# Substitutions in a minibinder against a putative methylated DNA-protein cysteine methyltransferase

The target is a putative methylated DNA-protein cysteine methyltransferase from bacteria.

Target sequence: MTTSMGEFRSRVLDLVARIPVGRVMTYGQLALLAGSAGNARQVGFIMQGLAESELPWQRVINAQGAISTYKVGFGETQRALLEAEGVSFDESGRCDLTRLQWWPDREDEQPALL

Starting binder sequence: SEAEETLEEMERLLKEGKDEELFEVALKALIKKMRENPGNLAYASKLSRYFFKIVSLVEEGTGESKEEAKIYMRKFAALLEKN

Structure prediction before any mutation:
Amino acid sequence: MTTSMGEFRSRVLDLVARIPVGRVMTYGQLALLAGSAGNARQVGFIMQGLAESELPWQRVINAQGAISTYKVGFGETQRALLEAEGVSFDESGRCDLTRLQWWPDREDEQPALL
Amino acid sequence: SEAEETLEEMERLLKEGKDEELFEVALKALIKKMRENPGNLAYASKLSRYFFKIVSLVEEGTGESKEEAKIYMRKFAALLEKN
Repeated sequence: MTTSMGEFRSRVLDLVARIPVGRVMTYGQLALLAGSAGNARQVGFIMQGLAESELPWQRVINAQGAISTYKVGFGETQRALLEAEGVSFDESGRCDLTRLQWWPDREDEQPALL
Repeated sequence: SEAEETLEEMERLLKEGKDEELFEVALKALIKKMRENPGNLAYASKLSRYFFKIVSLVEEGTGESKEEAKIYMRKFAALLEKN
């Protein structure tokens, strides 16, 4: 099955919209789940376009648990937004991905009984 | 008020074409207010969206986009004043 750029972008936006408060995803994780593993650069491009939107773009970070440098104000704003959600960064500017990284498949699993 | 002083400074810097200084003034005010209002996610989100709209319009750089930027600068300042 081929994924068009429009379908890829749509899947990335849907995933981003679903990230819970205080949780994060990485660019590579989004690329994988949206159907184009290894296309983290394109995810980064998509994310830069979301700063004016209501989507929680701040919840997407790099694979080290850190904020990448962007245009004026992007990184500082992202950090402040995440801190407002209760995310902490250590002295190296990294958050704890083992606690904070969100995987929608694990959260969507239904019990055998309703 | 601090919000009125920030707005006046942003408007002056816009008129003078000092875009980087304008963004720094706005960013400083933004971060300060987000720190003063921890956990108010709706406020922080809205304040940040206005900031980036201002950046986008100022970078576009047309007369029309700069007039629109002034509208968002006033909305931004009003939001700073509110909290």

All structures are computed, and the effect of each substitution is inferred from the modelled interface rather than measured.

## 1. Gly39 to Ser

The Gly39 to Ser mutant shows much poorer predicted binding than the starting design, which remains the parent sequence. Gly39 lies in a binder loop and only grazes target Ala84, yet with serine the binder can no longer be placed reliably on the target. So faint a contact does not explain the loss.

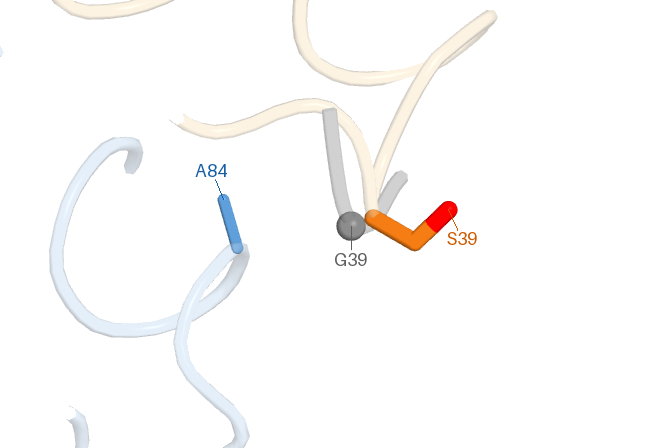
Gly39 to Ser, overlaid on the parent pose near target Ala84, with the old residue gray, the new one orange and the target blue. Only one of the repeated predictions is pictured each time, with dashes for its possible hydrogen bonds; some don't hold up in repeat predictions, and the text doesn't count them.

## 2. Arg49 to Lys

For the Arg49 to Lys mutant, predicted affinity declines sharply. Arg49, in binder helix 3, lies against target Glu52, Ser53 and Glu54 and forms a salt bridge with the last. Lysine keeps the charge but lacks the broad guanidinium group. The mutant has no dependable bound model, so whether that difference is responsible is unclear.

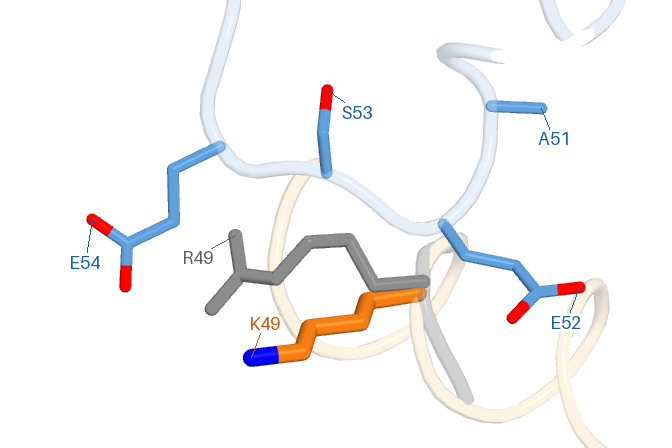
Arg49 to Lys, overlaid on the parent pose, with target Glu52, Ser53 and Glu54.

## 3. Met34 to Trp

Changing Met34 to Trp gives a far worse computed result than the parent sequence. Met34, in binder helix 2, rests on Ala80 and Leu81 of a target helix. With tryptophan, no convincing binding arrangement emerges. The rigid indole is probably too bulky for this hydrophobic site.

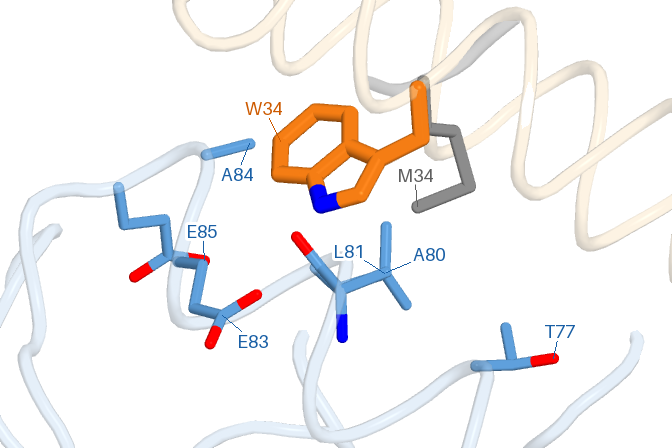
Met34 to Trp, overlaid on the parent pose, with target Thr77, Ala80, Leu81 and Ala84.

## 4. Ala44 to Leu

Following substitution of Ala44 to Leu, modelled affinity decreases greatly. Ala44, in binder helix 3, makes only glancing contact with target Leu81, and the position of the leucine mutant on the target is uncertain. A lightly touching alanine need not border a cavity, and a larger side chain may hold the two surfaces apart.

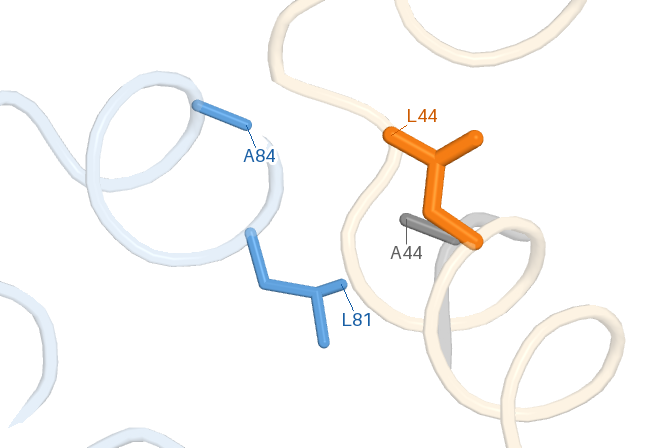
Ala44 to Leu, with target Leu81 and Ala84.

## 5. Ser56 to Arg

With Ser56 to Arg, predicted binding comes out stronger than for the parent sequence. Ser56, in binder helix 3, hydrogen bonds to Glu52 in a target loop. Arginine lies along that glutamate and forms a salt bridge with it, while binder Lys53, already paired with the same residue, now packs against it too. A long, positive side chain appears to suit this acidic loop. Arg56 is carried forward.

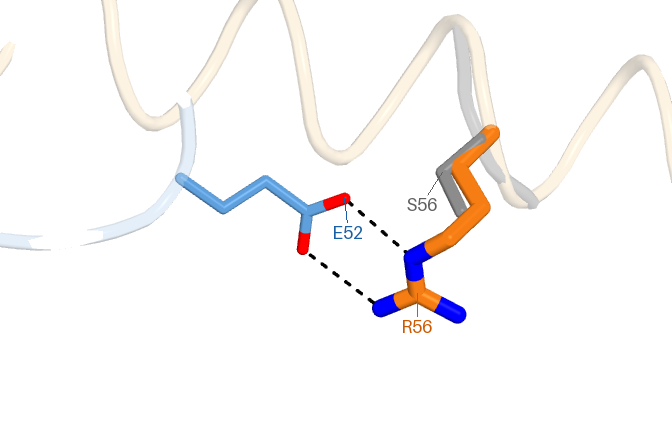
Ser56 to Arg, with target Glu52.

## 6. Ser45 to Lys

Carrying Ser45 to Lys, the binder is expected to attach more firmly. Ser45, in binder helix 3, scarcely reaches target Leu81. Lysine extends to the target loop, resting against Glu54 and hydrogen bonding to Gln58 and the Leu55 backbone. Binder Arg49 also gains a hydrogen bond to the backbone of target Glu52. The benefit plausibly comes from placing a hydrogen bond donor within reach of the loop. Lys45 joins Arg56 in the parent sequence.

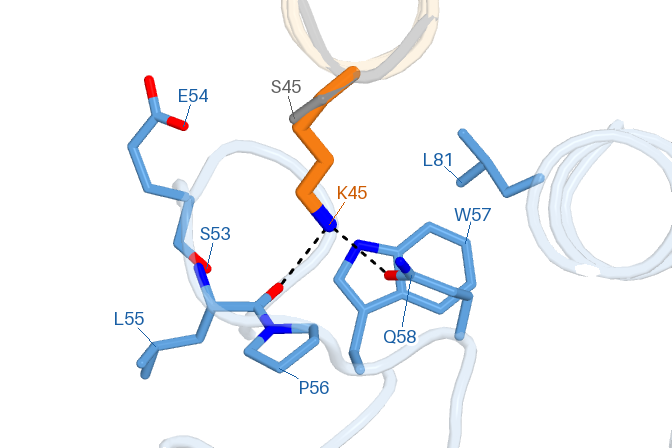
Ser45 to Lys, with target Glu54, Leu55, Gln58 and Leu81.

## 7. Ile31 to Thr

The Ile31 to Thr mutant shows much poorer predicted binding and is not retained. In the parent sequence, Ile31 of helix 2 lightly touches target Glu76, Thr77 and Ala80. The smaller, more polar threonine keeps only the last of these contacts, and neighbouring binder Leu30 loses its packing against target Thr77. Isoleucine may therefore help seat the two helices together more than its own light contacts suggest.

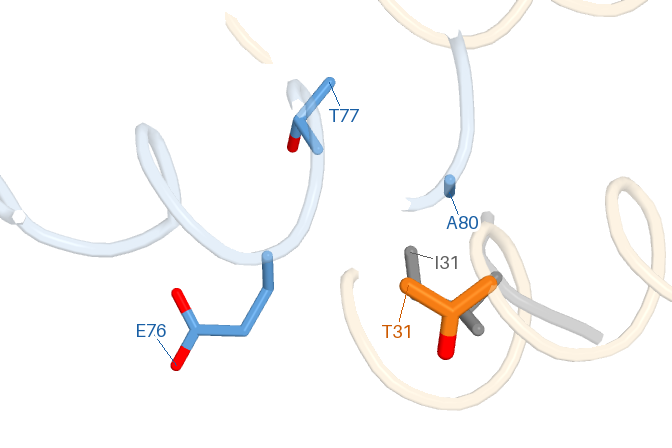
Ile31 to Thr, with target Glu76, Thr77 and Ala80.

## 8. Lys45 to Met

For the Lys45 to Met mutant, computed affinity declines, and lysine is kept. Methionine lies against target Gln58 and Leu81 but cannot reproduce the hydrogen bonds that lysine donates to the loop. Binder Leu41 also loses its packing with target Val21, and binder Arg49 its bond to the target Glu52 backbone. Length without a polar tip seems insufficient here.

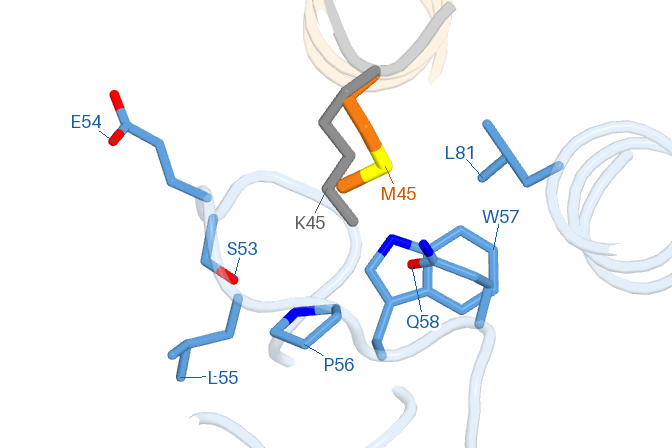
Lys45 to Met, with target Glu54, Leu55, Gln58 and Leu81.

## 9. Met34 to Ile

Changing Met34 to Ile gives better predicted binding than the parent sequence. Both side chains sit against target Ala80 and Leu81, so no new partner accounts for the gain. The compact, branched isoleucine may fit the same surface with less flexibility to lose on binding. The parent sequence now carries Ile34, Lys45 and Arg56.

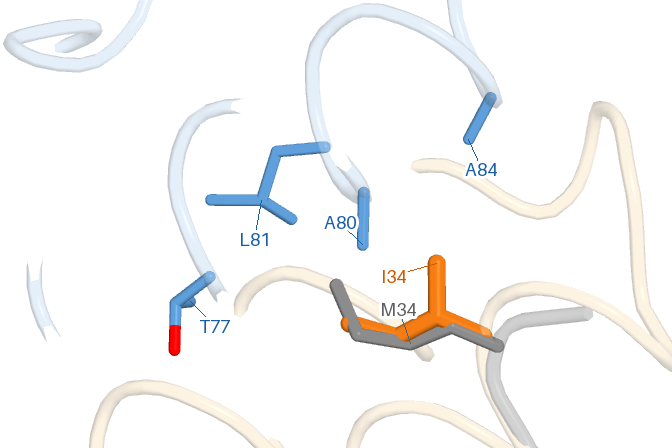
Met34 to Ile, with target Thr77, Ala80, Leu81 and Ala84.

## 10. Leu27 to Lys

Following substitution of Leu27 to Lys, modelled affinity is maintained. Leu27, in binder helix 2, covers target Gly73 and Glu76. Lysine preserves both contacts and adds a salt bridge to the glutamate. The cost of taking the charged groups out of water may cancel their attraction. The parent sequence keeps leucine.

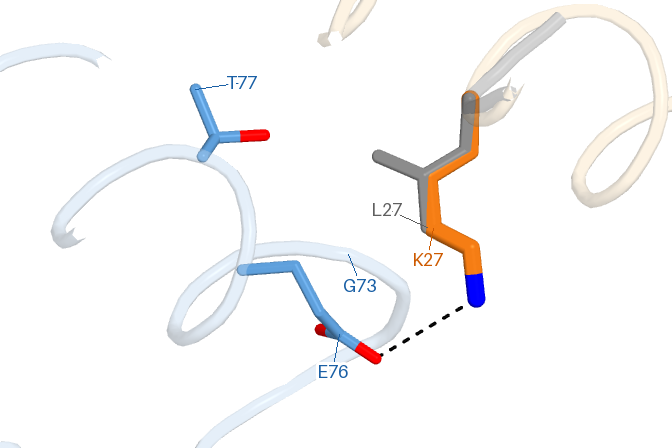
Leu27 to Lys, with target Gly73, Glu76 and Thr77.

## 11. Leu27 to Tyr

With Leu27 to Tyr, predicted binding comes out weaker than for the parent sequence. Tyrosine retains leucine's partners and also reaches target Val72. Binder Ser48 and Val55 gain packing with target Leu81 and Phe74, respectively, and binder Glu59 forms a salt bridge with target Lys71. However, binder Phe52 loses its contact with target Gly73. The larger ring may shift the interface into a poorer fit despite the added contacts, and it is not adopted.

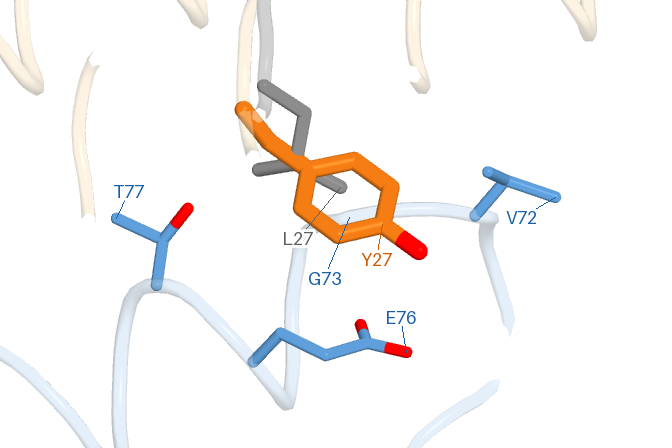
Leu27 to Tyr, with target Val72, Gly73 and Glu76.

## 12. Phe52 to Asn

Carrying Phe52 to Asn, the binder is expected to attach far less firmly. Phe52, in binder helix 3, nestles among target Ala51, Trp57, Gly73, Phe74 and Thr77. Asparagine reaches only the alanine, touching it and hydrogen bonding to its backbone. Binder Ser48 gains contact with target Leu81, but binder Leu30 and Ile31 lose their packing with target Thr77 and Glu76. A small amide probably leaves this largely nonpolar pocket underfilled.

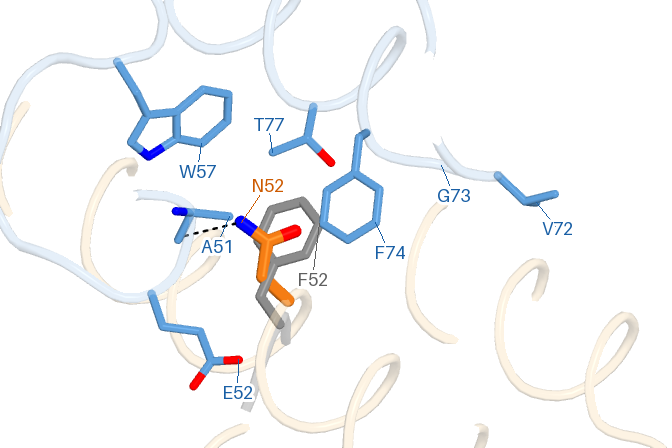
Phe52 to Asn, with target Ala51, Trp57, Gly73, Phe74 and Thr77.

## 13. Arg49 to Ala

The Arg49 to Ala mutant shows essentially unchanged predicted binding, and arginine stays. Alanine still touches target Glu52 but gives up the backbone hydrogen bond, the packing with target Ser53 and Glu54, and the salt bridge. Binder Lys45 gains packing with target Gln58 and Leu81, which may compensate. The contrast with lysine at position 49 could reflect the background, since that mutant lacks Ile34, Lys45 and Arg56.

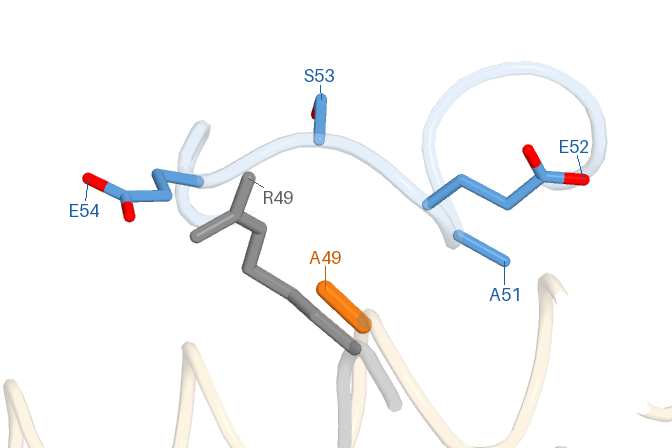
Arg49 to Ala, with target Glu52, Ser53 and Glu54.

## 14. Leu27 to Asn

For the Leu27 to Asn mutant, computed affinity holds steady. Asparagine exchanges leucine's packing against target Gly73 and Glu76 for a hydrogen bond to target Thr77, and binder Ser48 settles against target Leu81. The trade appears even, suggesting that position 27 need not be hydrophobic. The parent sequence is unchanged.

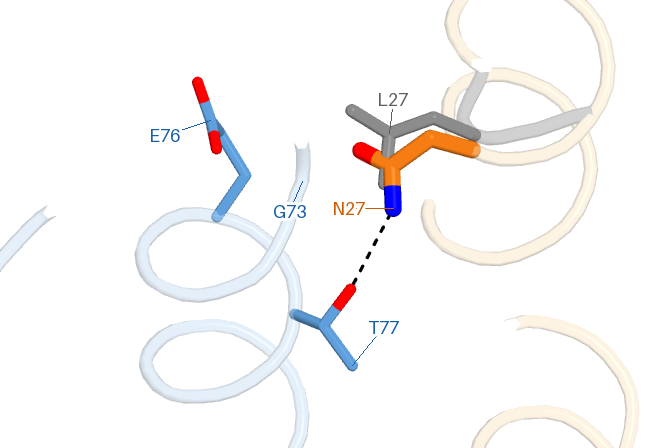
Leu27 to Asn, with target Gly73, Glu76 and Thr77.

## 15. Lys45 to Gln

Changing Lys45 to Gln gives predicted binding about equivalent to that of the parent sequence, which keeps lysine. Glutamine preserves the hydrogen bond to target Gln58 but not the contacts with target Glu54 and Leu55, and binder Arg49 loses its bond to the target Glu52 backbone. Set beside methionine, this suggests that hydrogen bonding to target Gln58 matters more than positive charge.

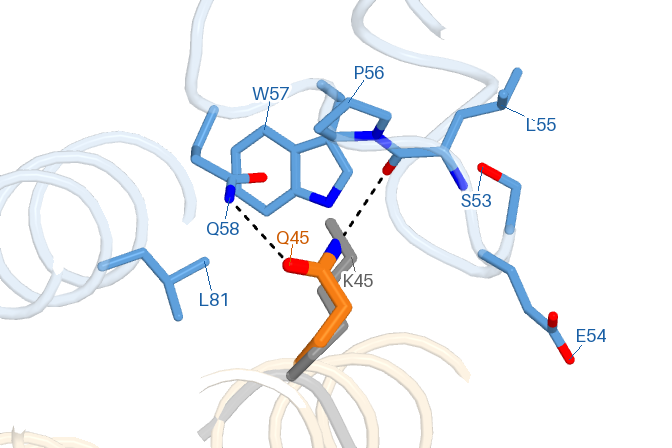
Lys45 to Gln, with target Glu54, Leu55 and Gln58.

## 16. Lys45 to Phe

Following substitution of Lys45 to Phe, modelled affinity decreases relative to the parent sequence. Like methionine, phenylalanine leans on target Gln58 and Leu81 and makes neither of lysine's hydrogen bonds. The bond from binder Arg49 to the target backbone is also lost, but the glutamine mutant tolerates that loss. The missing polar tip is thus the likelier cause.

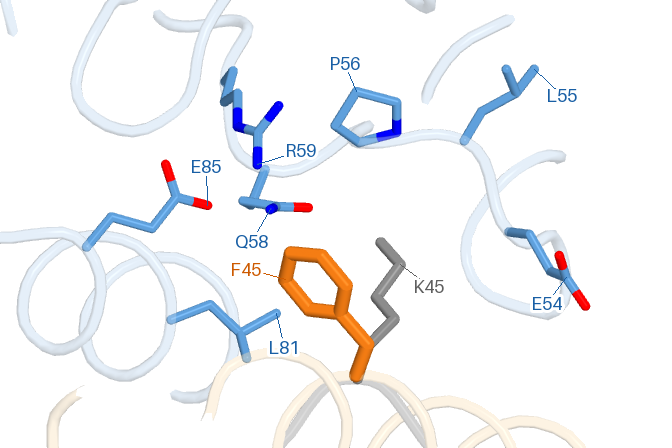
Lys45 to Phe, with target Glu54, Leu55, Gln58 and Leu81.

## 17. Gly39 to Asp

With Gly39 to Asp, predicted binding comes out about equal to that of the parent sequence, and glycine is retained. Aspartate makes no persistent target contact, while adjacent binder Pro38 now packs against target Ala84. Binder Lys45 trades packing with target Glu54 for Leu81, and binder Arg49 loses its bond to the target backbone. The loop evidently can do without glycine in this background, although the contacts do not explain why serine fares so differently in the starting design.

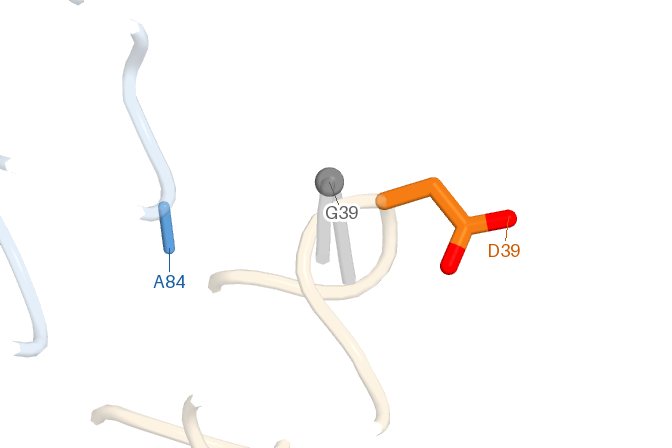
Gly39 to Asp, with target Ala84.

## 18. Arg35 to Ala

Carrying Arg35 to Ala, the binder is expected to attach with about equal firmness. Arg35, in binder helix 2, forms a salt bridge with target Glu83 but also lies near the positive charge of target Arg79. Alanine has no lasting target contact, so it may remove an attraction and a repulsion that roughly balance. Arginine remains in the parent sequence.

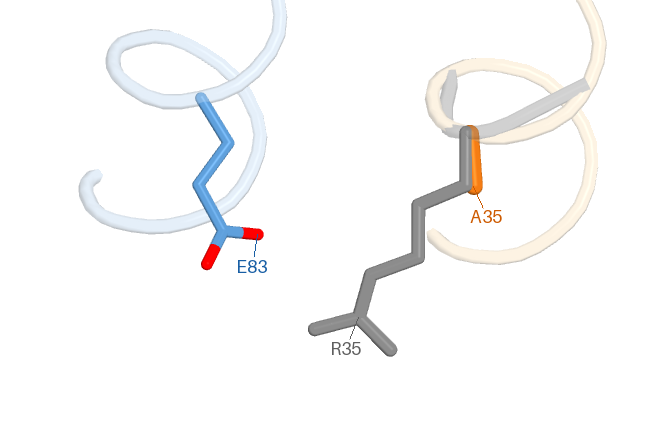
Arg35 to Ala, with target Glu83.

## 19. Phe52 to Arg

The Phe52 to Arg mutant shows much poorer predicted binding. Arginine reaches target Ala51, Trp57 and Phe74 and hydrogen bonds to the alanine backbone, but misses target Gly73 and Thr77. Binder Phe51 and Val55 gain contact with target Phe74, and binder Glu59 pairs with target Lys71. Binder Arg49 loses its bond to the target backbone and, as with asparagine, binder Leu30 and Ile31 lose packing against the target helix. Burying a charge in this pocket is probably costly and seems to unsettle helix 2.

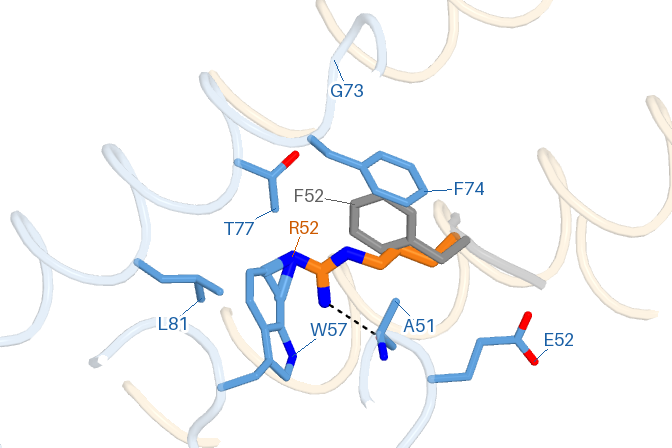
Phe52 to Arg, with target Ala51, Trp57, Gly73, Phe74 and Thr77.

## Final design and preferences of the target

The best design in the series combines Met34 to Ile, Ser45 to Lys and Ser56 to Arg. It is predicted to bind far better than the starting design, and its interface is modelled with confidence.

Final binder sequence: SEAEETLEEMERLLKEGKDEELFEVALKALIKKIRENPGNLAYAKKLSRYFFKIVRLVEEGTGESKEEAKIYMRKFAALLEKN

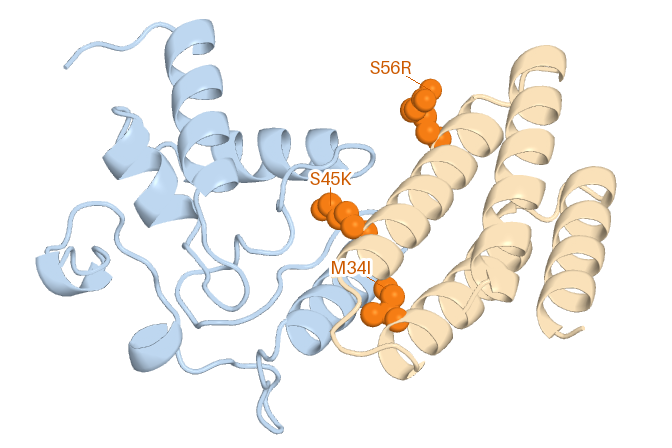
The final complex, with the target pale blue, the binder pale orange and the side chains that differ from the start as orange spheres.

The predictions favor a closely fitted hydrophobic centre. Binder Phe52 fills the pocket formed by target Ala51, Trp57, Gly73, Phe74 and Thr77, where neither asparagine nor arginine can replace it. Binder Leu30, Ile31 and Ile34 line the target helix from Glu76 to Leu81, with isoleucine preferred to threonine at position 31 and to methionine at 34. Binder Leu41 extends the interface to target Val21, Ala84 and Glu85, although no mutant tests it.

Along the target loop from Glu52 to Gln58, the predictions favor long polar side chains on the binder: arginine at position 56 to pair with target Glu52, and lysine or glutamine at 45 to hydrogen bond with target Gln58. With Ile34, Lys45 and Arg56 in place, the binder tolerates, one at a time, alanine at 35 or 49, aspartate at 39, and lysine or asparagine at 27.

The predictions disfavor added bulk on the binder in the form of Tyr27, Trp34 or Leu44, as well as nonpolar Met45 or Phe45. Ser39 and Lys49 are also strongly disfavored, at least in the starting background. Overall, the modelled target rewards a snug nonpolar centre and well-placed polar partners for its loop more than it rewards additional contacts alone.